# Fitting an antibody to acylphosphatase

This site on acylphosphatase poses a mixed chemical problem. Greasy helical side chains lie near a lysine, asparagines, exposed backbone groups and the start of the protein chain. An antibody Fv must cover the nonpolar surface while finding hydrogen-bond partners for the polar groups it buries. Every structure and outcome here is computed, and none of these antibodies has been made or measured.

Target sequence: MSYCRATIKCYGLVQGVGYRYYCNRSALAIGLTGWVKNCSDSTVELVVEGKRNNIEIILEELKIGPSSANVTKIDIKWGEYKNEFNGFEVRF

Starting design: VH: EVKLLESGPGLVQPSQTLSLTCTVSGFSLKDYDLSWVRQPPGKGLEWIAAIDWPEIKVYNSALKSRLSINRDTSKSQVFLKMNSLQTEDTAIYFCTREEVGGLLEYWGPGTMVTVSS VL: DIQMTQSPPSLSASLGDKVTITCQASQDVYKLLAWYQQKPGKAPRQLIRYISELALGTPSRFSGSGSGRDFSFSISNVASEDIASYYCLQDLRQDTFGAGTKLEIK

Backbone model:
Amino acid sequence: MSYCRATIKCYGLVQGVGYRYYCNRSALAIGLTGWVKNCSDSTVELVVEGKRNNIEIILEELKIGPSSANVTKIDIKWGEYKNEFNGFEVRF
Amino acid sequence: EVKLLESGPGLVQPSQTLSLTCTVSGFSLKDYDLSWVRQPPGKGLEWIAAIDWPEIKVYNSALKSRLSINRDTSKSQVFLKMNSLQTEDTAIYFCTREEVGGLLEYWGPGTMVTVSS
Amino acid sequence: DIQMTQSPPSLSASLGDKVTITCQASQDVYKLLAWYQQKPGKAPRQLIRYISELALGTPSRFSGSGSGRDFSFSISNVASEDIASYYCLQDLRQDTFGAGTKLEIK
Repeated sequence: MSYCRATIKCYGLVQGVGYRYYCNRSALAIGLTGWVKNCSDSTVELVVEGKRNNIEIILEELKIGPSSANVTKIDIKWGEYKNEFNGFEVRF
Repeated sequence: EVKLLESGPGLVQPSQTLSLTCTVSGFSLKDYDLSWVRQPPGKGLEWIAAIDWPEIKVYNSALKSRLSINRDTSKSQVFLKMNSLQTEDTAIYFCTREEVGGLLEYWGPGTMVTVSS
Repeated sequence: DIQMTQSPPSLSASLGDKVTITCQASQDVYKLLAWYQQKPGKAPRQLIRYISELALGTPSRFSGSGSGRDFSFSISNVASEDIASYYCLQDLRQDTFGAGTKLEIK
């Protein structure tokens, strides 16, 4: 299956450092749909849909982040493509 | 053995609708995505459409208004329609299989379509 | 849409030469870049995928390199069977081929 879905959780210094906007720009450039948000446990969560290769590309971008971030861990849960989203958005 | 074979009308007139079939064997259309690529005589390759799981259809933006791609998994066939044909649509039309994650590894031999009055 | 600018449009080489073909994408295409060979009257054949990975059956005298927007394809020790047209392809978005490079042997 080319098209799939991933729920991604990013750990480290990822809030208050421009990380959500970095994620948004990356998703738009790569051509993924979904959303990104800050979580109350100081993590950042994404849900993305698109081709498997494109999701694998954003995972590498998420490991880097903006210069002010320090990403220490990324957890991924793969799932089925639902065609749920029309674009990519930052949620609050 | 993976095989793809295009079939089509050969000669068609302007303003008519092109109907192409790609018949595949050696794999299931449930597992792989197919693309159509065309090549005008003496010119380069142009990707035109793909159909993906579960029924994701993607079209070349310049041609989108004239294209329709469909499949019948039980017959191992993918179909391409192109409306409002013009002489510039004269080309060899290839079907090709996308590998998991996209990239065109397996190609059919192509079928020539000539659009002429 | 992502545009692929391929150069040169044609090359003439002697047997044993090294030749290099380039492609530039209008945006970052990450690793999703492949190279195809098309001999006259035949379907294209994938030679290289993911920038530099040789496809099955591709001779080692073929190579690819690059990143981001700028990519190169080289044939070392050019042989007569290399008479063909060569195309780059990006697969990040809607697939886009370069315009092609026709290789002739002197």

HC and LC mark the antibody's heavy and light chains, and numbering runs sequentially along each chain. At the start, the HC meets target M1, S2, Y3, K51, N53 and Y81, while the LC lies against target L28, A29, I30, N53, N54 and I57. Each design is built from and compared with the working design, the best so far.

## LC CDR3 and HC CDR2

What does LC L92→F do? Predicted affinity falls sharply. LC L92 packs against target I30 and hydrogen-bonds through its backbone to target N54, but phenylalanine yields no reliable model of the complex. The ring may be too bulky for this spot.

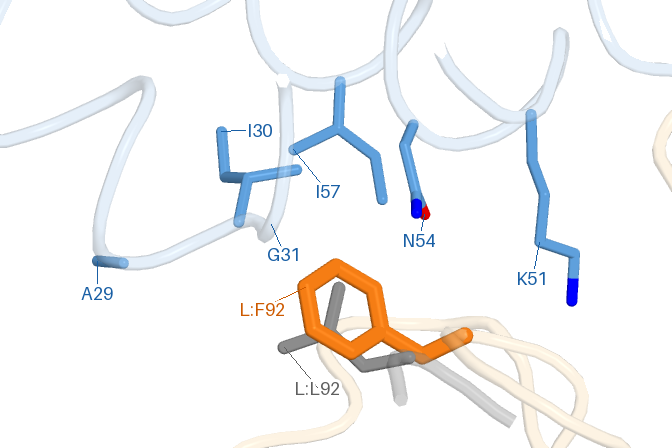
LC L92→F near target I30, K51 and N54, with the old side chain gray, the new one orange and target residues blue. Here and below, any dashes link polar atoms that lie close in one sampled model; a bond that most other predictions lack is treated as absent in the text.

How does HC W53→K fare? It comes out ahead in the prediction and becomes the working design. The tryptophan rests on target M1, whereas lysine only grazes target S2. HC D33, already hydrogen-bonded to S2, now also packs against M1 and bonds to the backbone of both target residues. Removing the ring seems to give the aspartate better access.

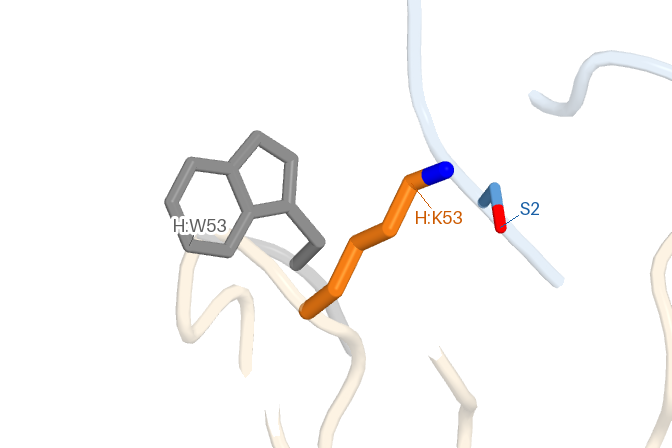
HC W53→K beside target S2, with the old binder laid onto the new pose.

What follows from HC D52→F/LC L92→V? The pair is predicted to impair binding severely. Phenylalanine trades a hydrogen bond to the target Y3 backbone for packing on target S2, Y3 and K51. Valine keeps target I30 and N54 but lacks the backbone bond that LC L92 now makes to K51. HC K53 moves onto target M1 and HC D33 loses its new contacts, though neither substitution can be singled out as the cause.

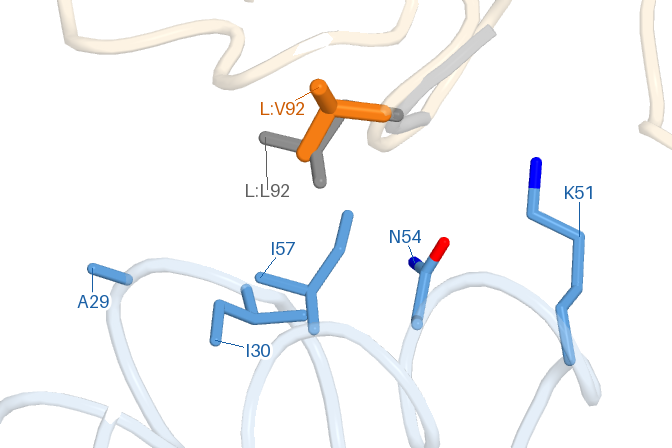
LC L92→V near target I30, K51 and N54.

## The CDR1 loops and the surroundings of target M1

Where does HC D33→Y/LC Y30→D leave the design? It falls far behind in the prediction, with no trustworthy pose. The pair removes both the aspartate that holds target M1 and S2 and the ring that covers target I30, I57 and E61. Placing a carboxylate near E61 could add repulsion, but the two effects cannot be separated.

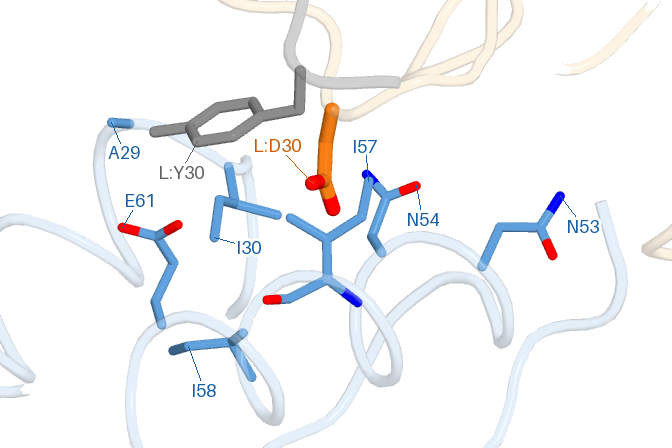
LC Y30→D near target I30, I57 and E61, with the variant laid onto the earlier design's pose.

And HC A50→V? This is expected to hurt. Alanine packs against target M1, yet the larger valine makes no lasting contact, and LC R93 loses its backbone bond to target K51. A branched side chain may crowd the interface enough to shift it.

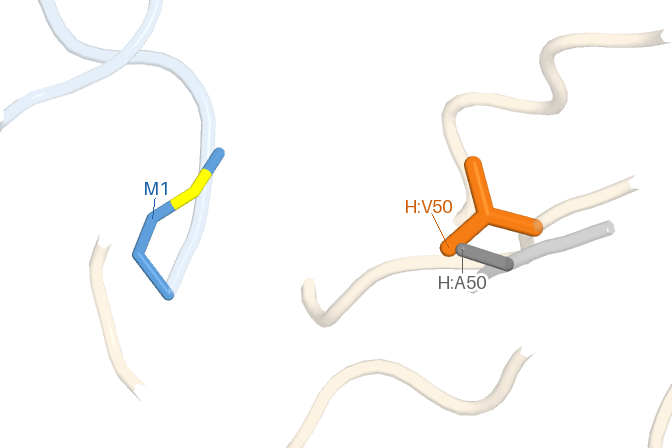
HC A50→V beside target M1.

What happens with LC Y30→M? The design is greatly inferior by the score, and its placement on the target becomes uncertain. Methionine is hydrophobic, but a flexible chain probably cannot reproduce the broad, flat cover that tyrosine gives target I30, I57 and E61.

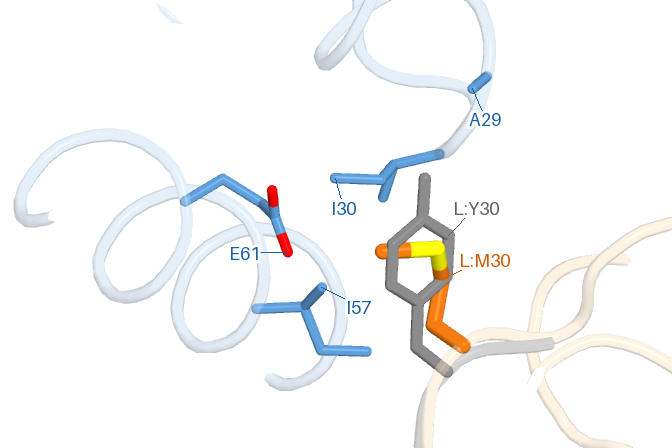
LC Y30→M near target I30, I57 and E61.

## LC CDR3 against the target helices

How does LC L92→H/LC R93→H compare? Predicted affinity drops steeply, and no dependable pose emerges. In the working design, leucine packs on target I30, arginine hydrogen-bonds to the backbone of target L28 and A29, and both bond to target K51 through their own backbone. A ring at LC position 92 is again suspect, although the second histidine may contribute.

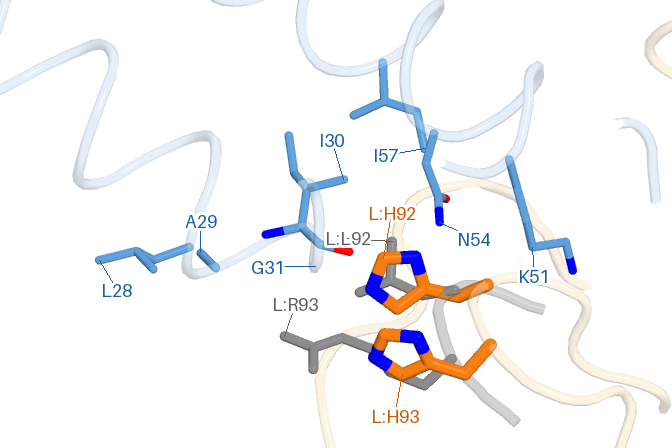
LC L92→H/LC R93→H near target L28, A29, I30, K51 and N54.

What about LC L92→Y? It is predicted to impair binding badly. As with phenylalanine, the complex cannot be modelled with confidence. Leucine's fit against target I30, with its backbone bonded to target K51 and N54, apparently leaves little room for a ring.

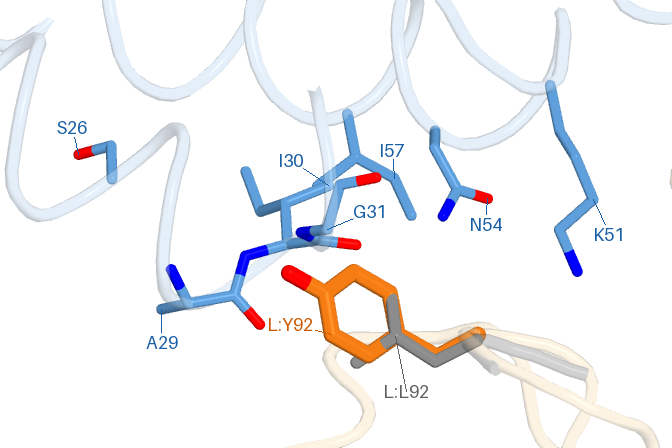
LC L92→Y near target I30, K51 and N54, with the variant laid onto the earlier design's pose.

What is the effect of LC R93→S? Predicted affinity is about unchanged, so the working design stays. Serine gives up the hydrogen bonds to target L28 and A29 but keeps the backbone bond to target K51, while HC D52 gains packing on target M1. The arginine's bonds may be worth little more than the bonds to water they replace.

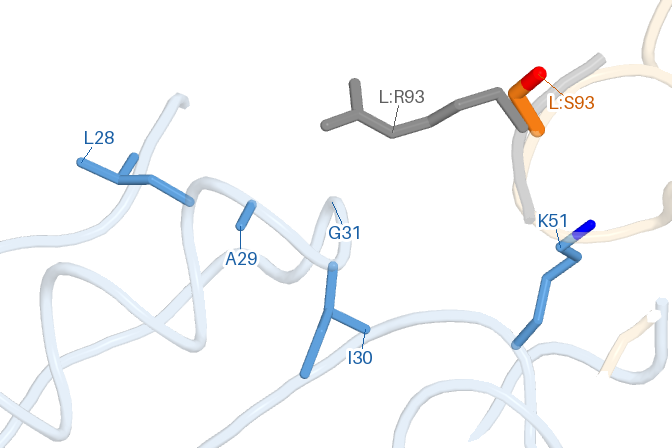
LC R93→S near target L28, A29 and K51.

## HC CDR2 and the target's N terminus

What comes of HC P54→N/LC D95→P? Predicted affinity rises, and both substitutions join HC W53→K in the working design. HC position 54 only brushes target Y3 before and after, and LC position 95 has no steady contact in either form. The contacts do not explain the gain. Moving prolines may alter loop shape, but neither substitution can be credited alone.

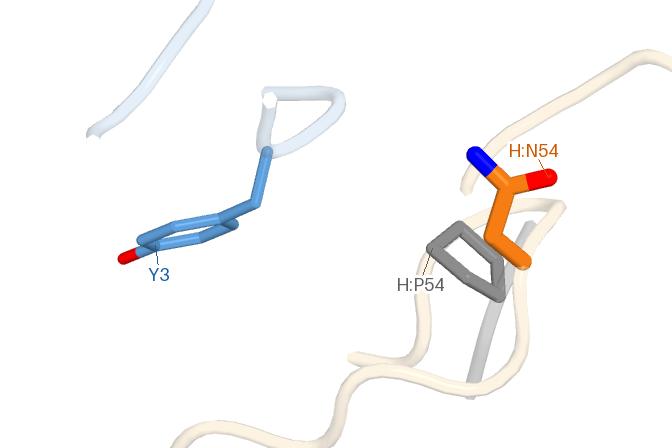
HC P54→N beside target Y3.

How does the interface respond to HC D52→L? The design comes out behind in the prediction. Aspartate packs on target S2 and hydrogen-bonds to the target Y3 backbone, while leucine only packs, against target M1 and Y3. LC P95 gains contact with M1, and HC V58 loses Y3. As with phenylalanine here, nonpolar contact seems a poor exchange for the hydrogen bond.

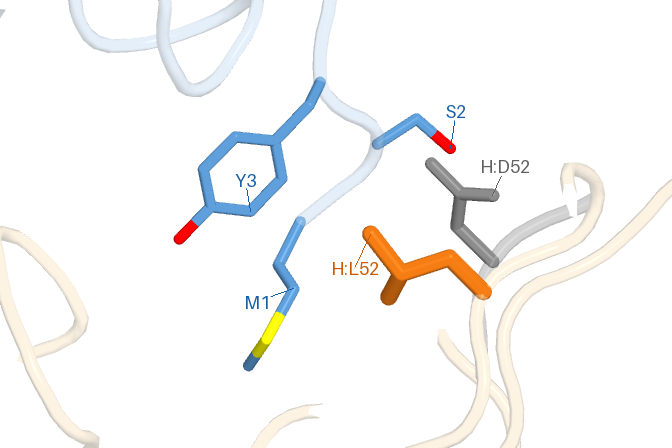
HC D52→L near target M1, S2 and Y3.

And the pair HC K57→P/LC R93→K? It is inferior by the score. HC position 57 has no steady contact either way, but its neighbor HC I56 loses its packing on target Y3. The LC lysine still bonds to target L28 and A29, though its backbone bond to target K51 is gone. Proline may distort the HC loop, which this design alone cannot establish.

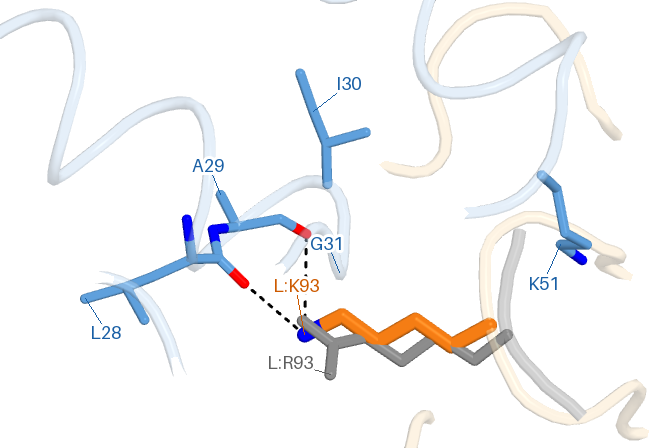
LC R93→K near target L28, A29 and K51.

What does HC K53→D bring? It is expected to hurt. Where lysine scarcely reaches target S2, aspartate packs on target M1, as HC N54 now does too. HC D33 loses its packing on M1 and its bonds to the backbone of M1 and S2. The two aspartates may be competing for the target's N terminus.

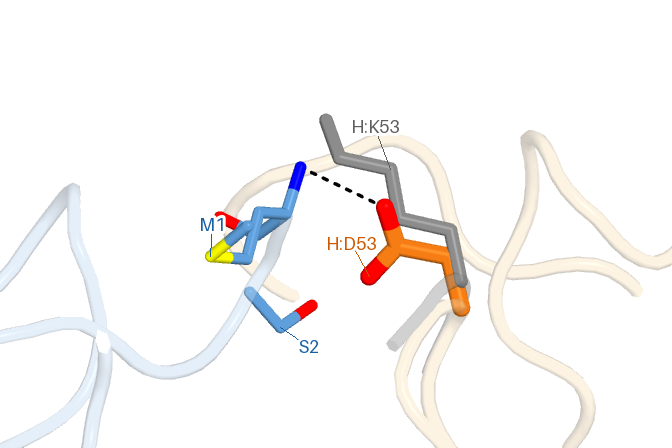
HC K53→D beside target M1 and S2.

How does HC K53→D/LC K31→F turn out? Predicted affinity falls. Phenylalanine packs on target I57, which the LC lysine only skims. HC D53 takes over the very contacts with target M1 and S2 that HC D33 loses. The added ring does not rescue the design, and its own effect is unknown.

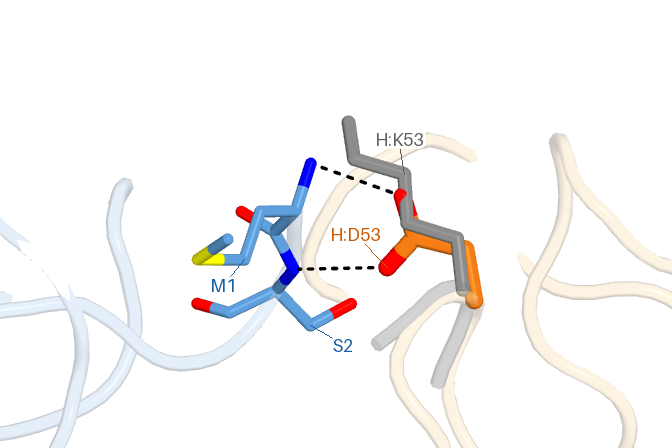
HC K53→D and the nearby target residues M1 and S2.

## The light chain along the helical face

What results from HC K53→D/LC R93→K? It comes out roughly level in the prediction and is not kept. This time HC D53 only grazes target S2, HC D33 keeps its contacts, and HC D52 gains packing on target Y3. The LC lysine bonds to target L28 and packs on target G31, losing the bonds to target A29 and K51. Aspartate at HC position 53 thus seems costly mainly when it displaces HC D33, though the contacts do not show why it stays clear here.

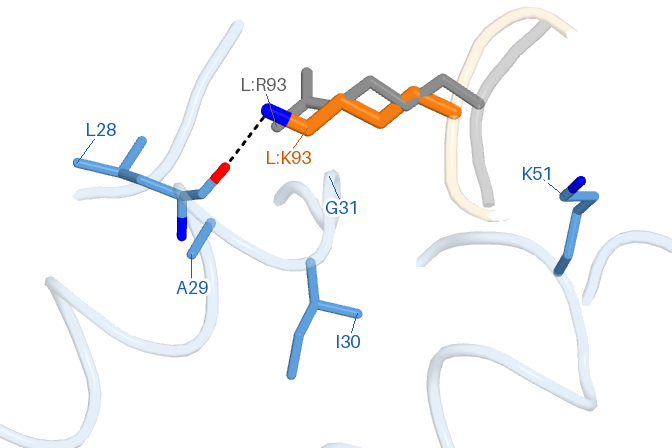
LC R93→K near target L28, A29, G31 and K51.

What does LC R93→K do alone? Predicted affinity holds about steady, and arginine is retained. Its hydrogen bonds give way to faint contacts with target L28, A29, I30, G31 and K51. This tolerance suggests that HC K57→P caused the loss in the earlier pair.

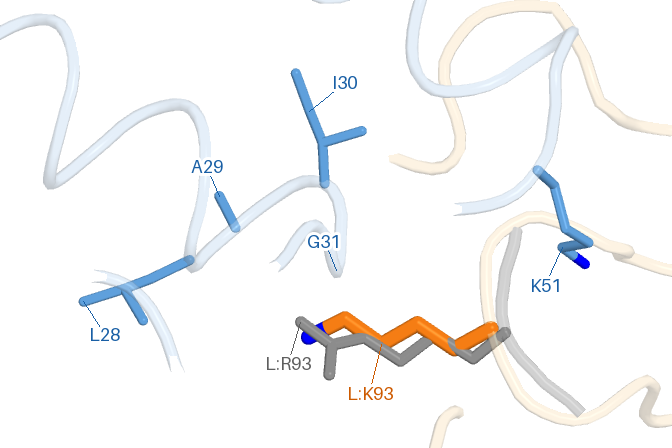
LC R93→K alongside target L28, A29, I30, G31 and K51.

How does LC Y30→I perform? It lands far behind in the prediction, without a credible pose. Tyrosine spans target I30 and I57, and isoleucine, like methionine, appears unable to replace it. Hydrophobicity alone is probably not enough here.

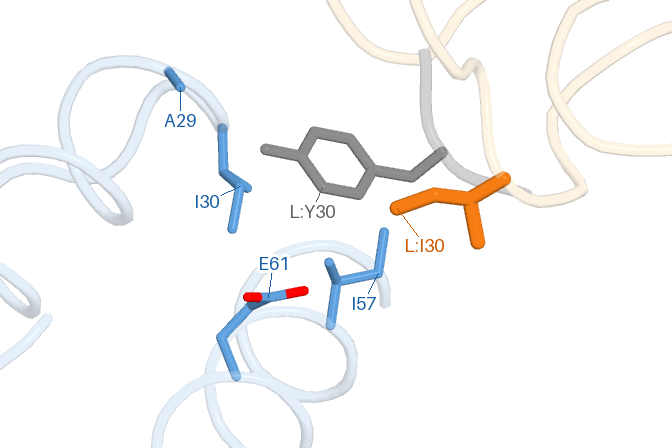
LC Y30→I near target I30, I57 and E61.

## What this target wants from a binder

The best design carries HC W53→K/HC P54→N/LC D95→P. It is far superior to the start by the score, although its modelled interface is only moderately confident.

Final design: VH: EVKLLESGPGLVQPSQTLSLTCTVSGFSLKDYDLSWVRQPPGKGLEWIAAIDKNEIKVYNSALKSRLSINRDTSKSQVFLKMNSLQTEDTAIYFCTREEVGGLLEYWGPGTMVTVSS VL: DIQMTQSPPSLSASLGDKVTITCQASQDVYKLLAWYQQKPGKAPRQLIRYISELALGTPSRFSGSGSGRDFSFSISNVASEDIASYYCLQDLRQPTFGAGTKLEIK

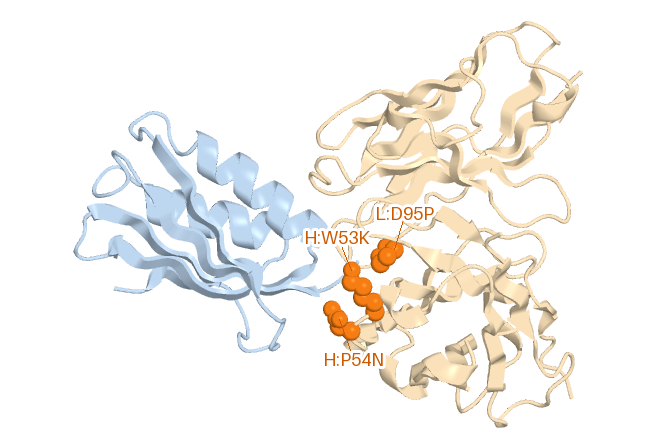
The whole final complex, with the target pale blue, the binder pale orange and side chains that differ from the start shown as orange spheres.

On the helical face, the predictions favor a broad aromatic side chain at LC Y30, covering target I30 and I57, and a leucine at LC L92, packing on I30 while its backbone bonds to target K51 and N54. Non-aromatic replacements for the first and rings at the second fare very poorly. LC position 93 is more forgiving and accepts serine or lysine. LC L32 against target N53 and I57, and a salt bridge from LC D91 to K51, also support the final model, though neither is varied.

At the target's N terminus, the predictions favor short hydrogen-bonding side chains, with HC D33 holding target M1 and S2 and HC D52 bonding to the target Y3 backbone. HC I56 and HC V58 supply the packing around Y3. HC position 50 does better as a small alanine, and HC position 53 as a lysine that leaves M1 to HC D33. HC N54 and LC P95 are favored as a pair. The predictions argue against hydrophobic replacements for HC D52, substitutions that displace HC D33 and, less certainly, proline at HC position 57.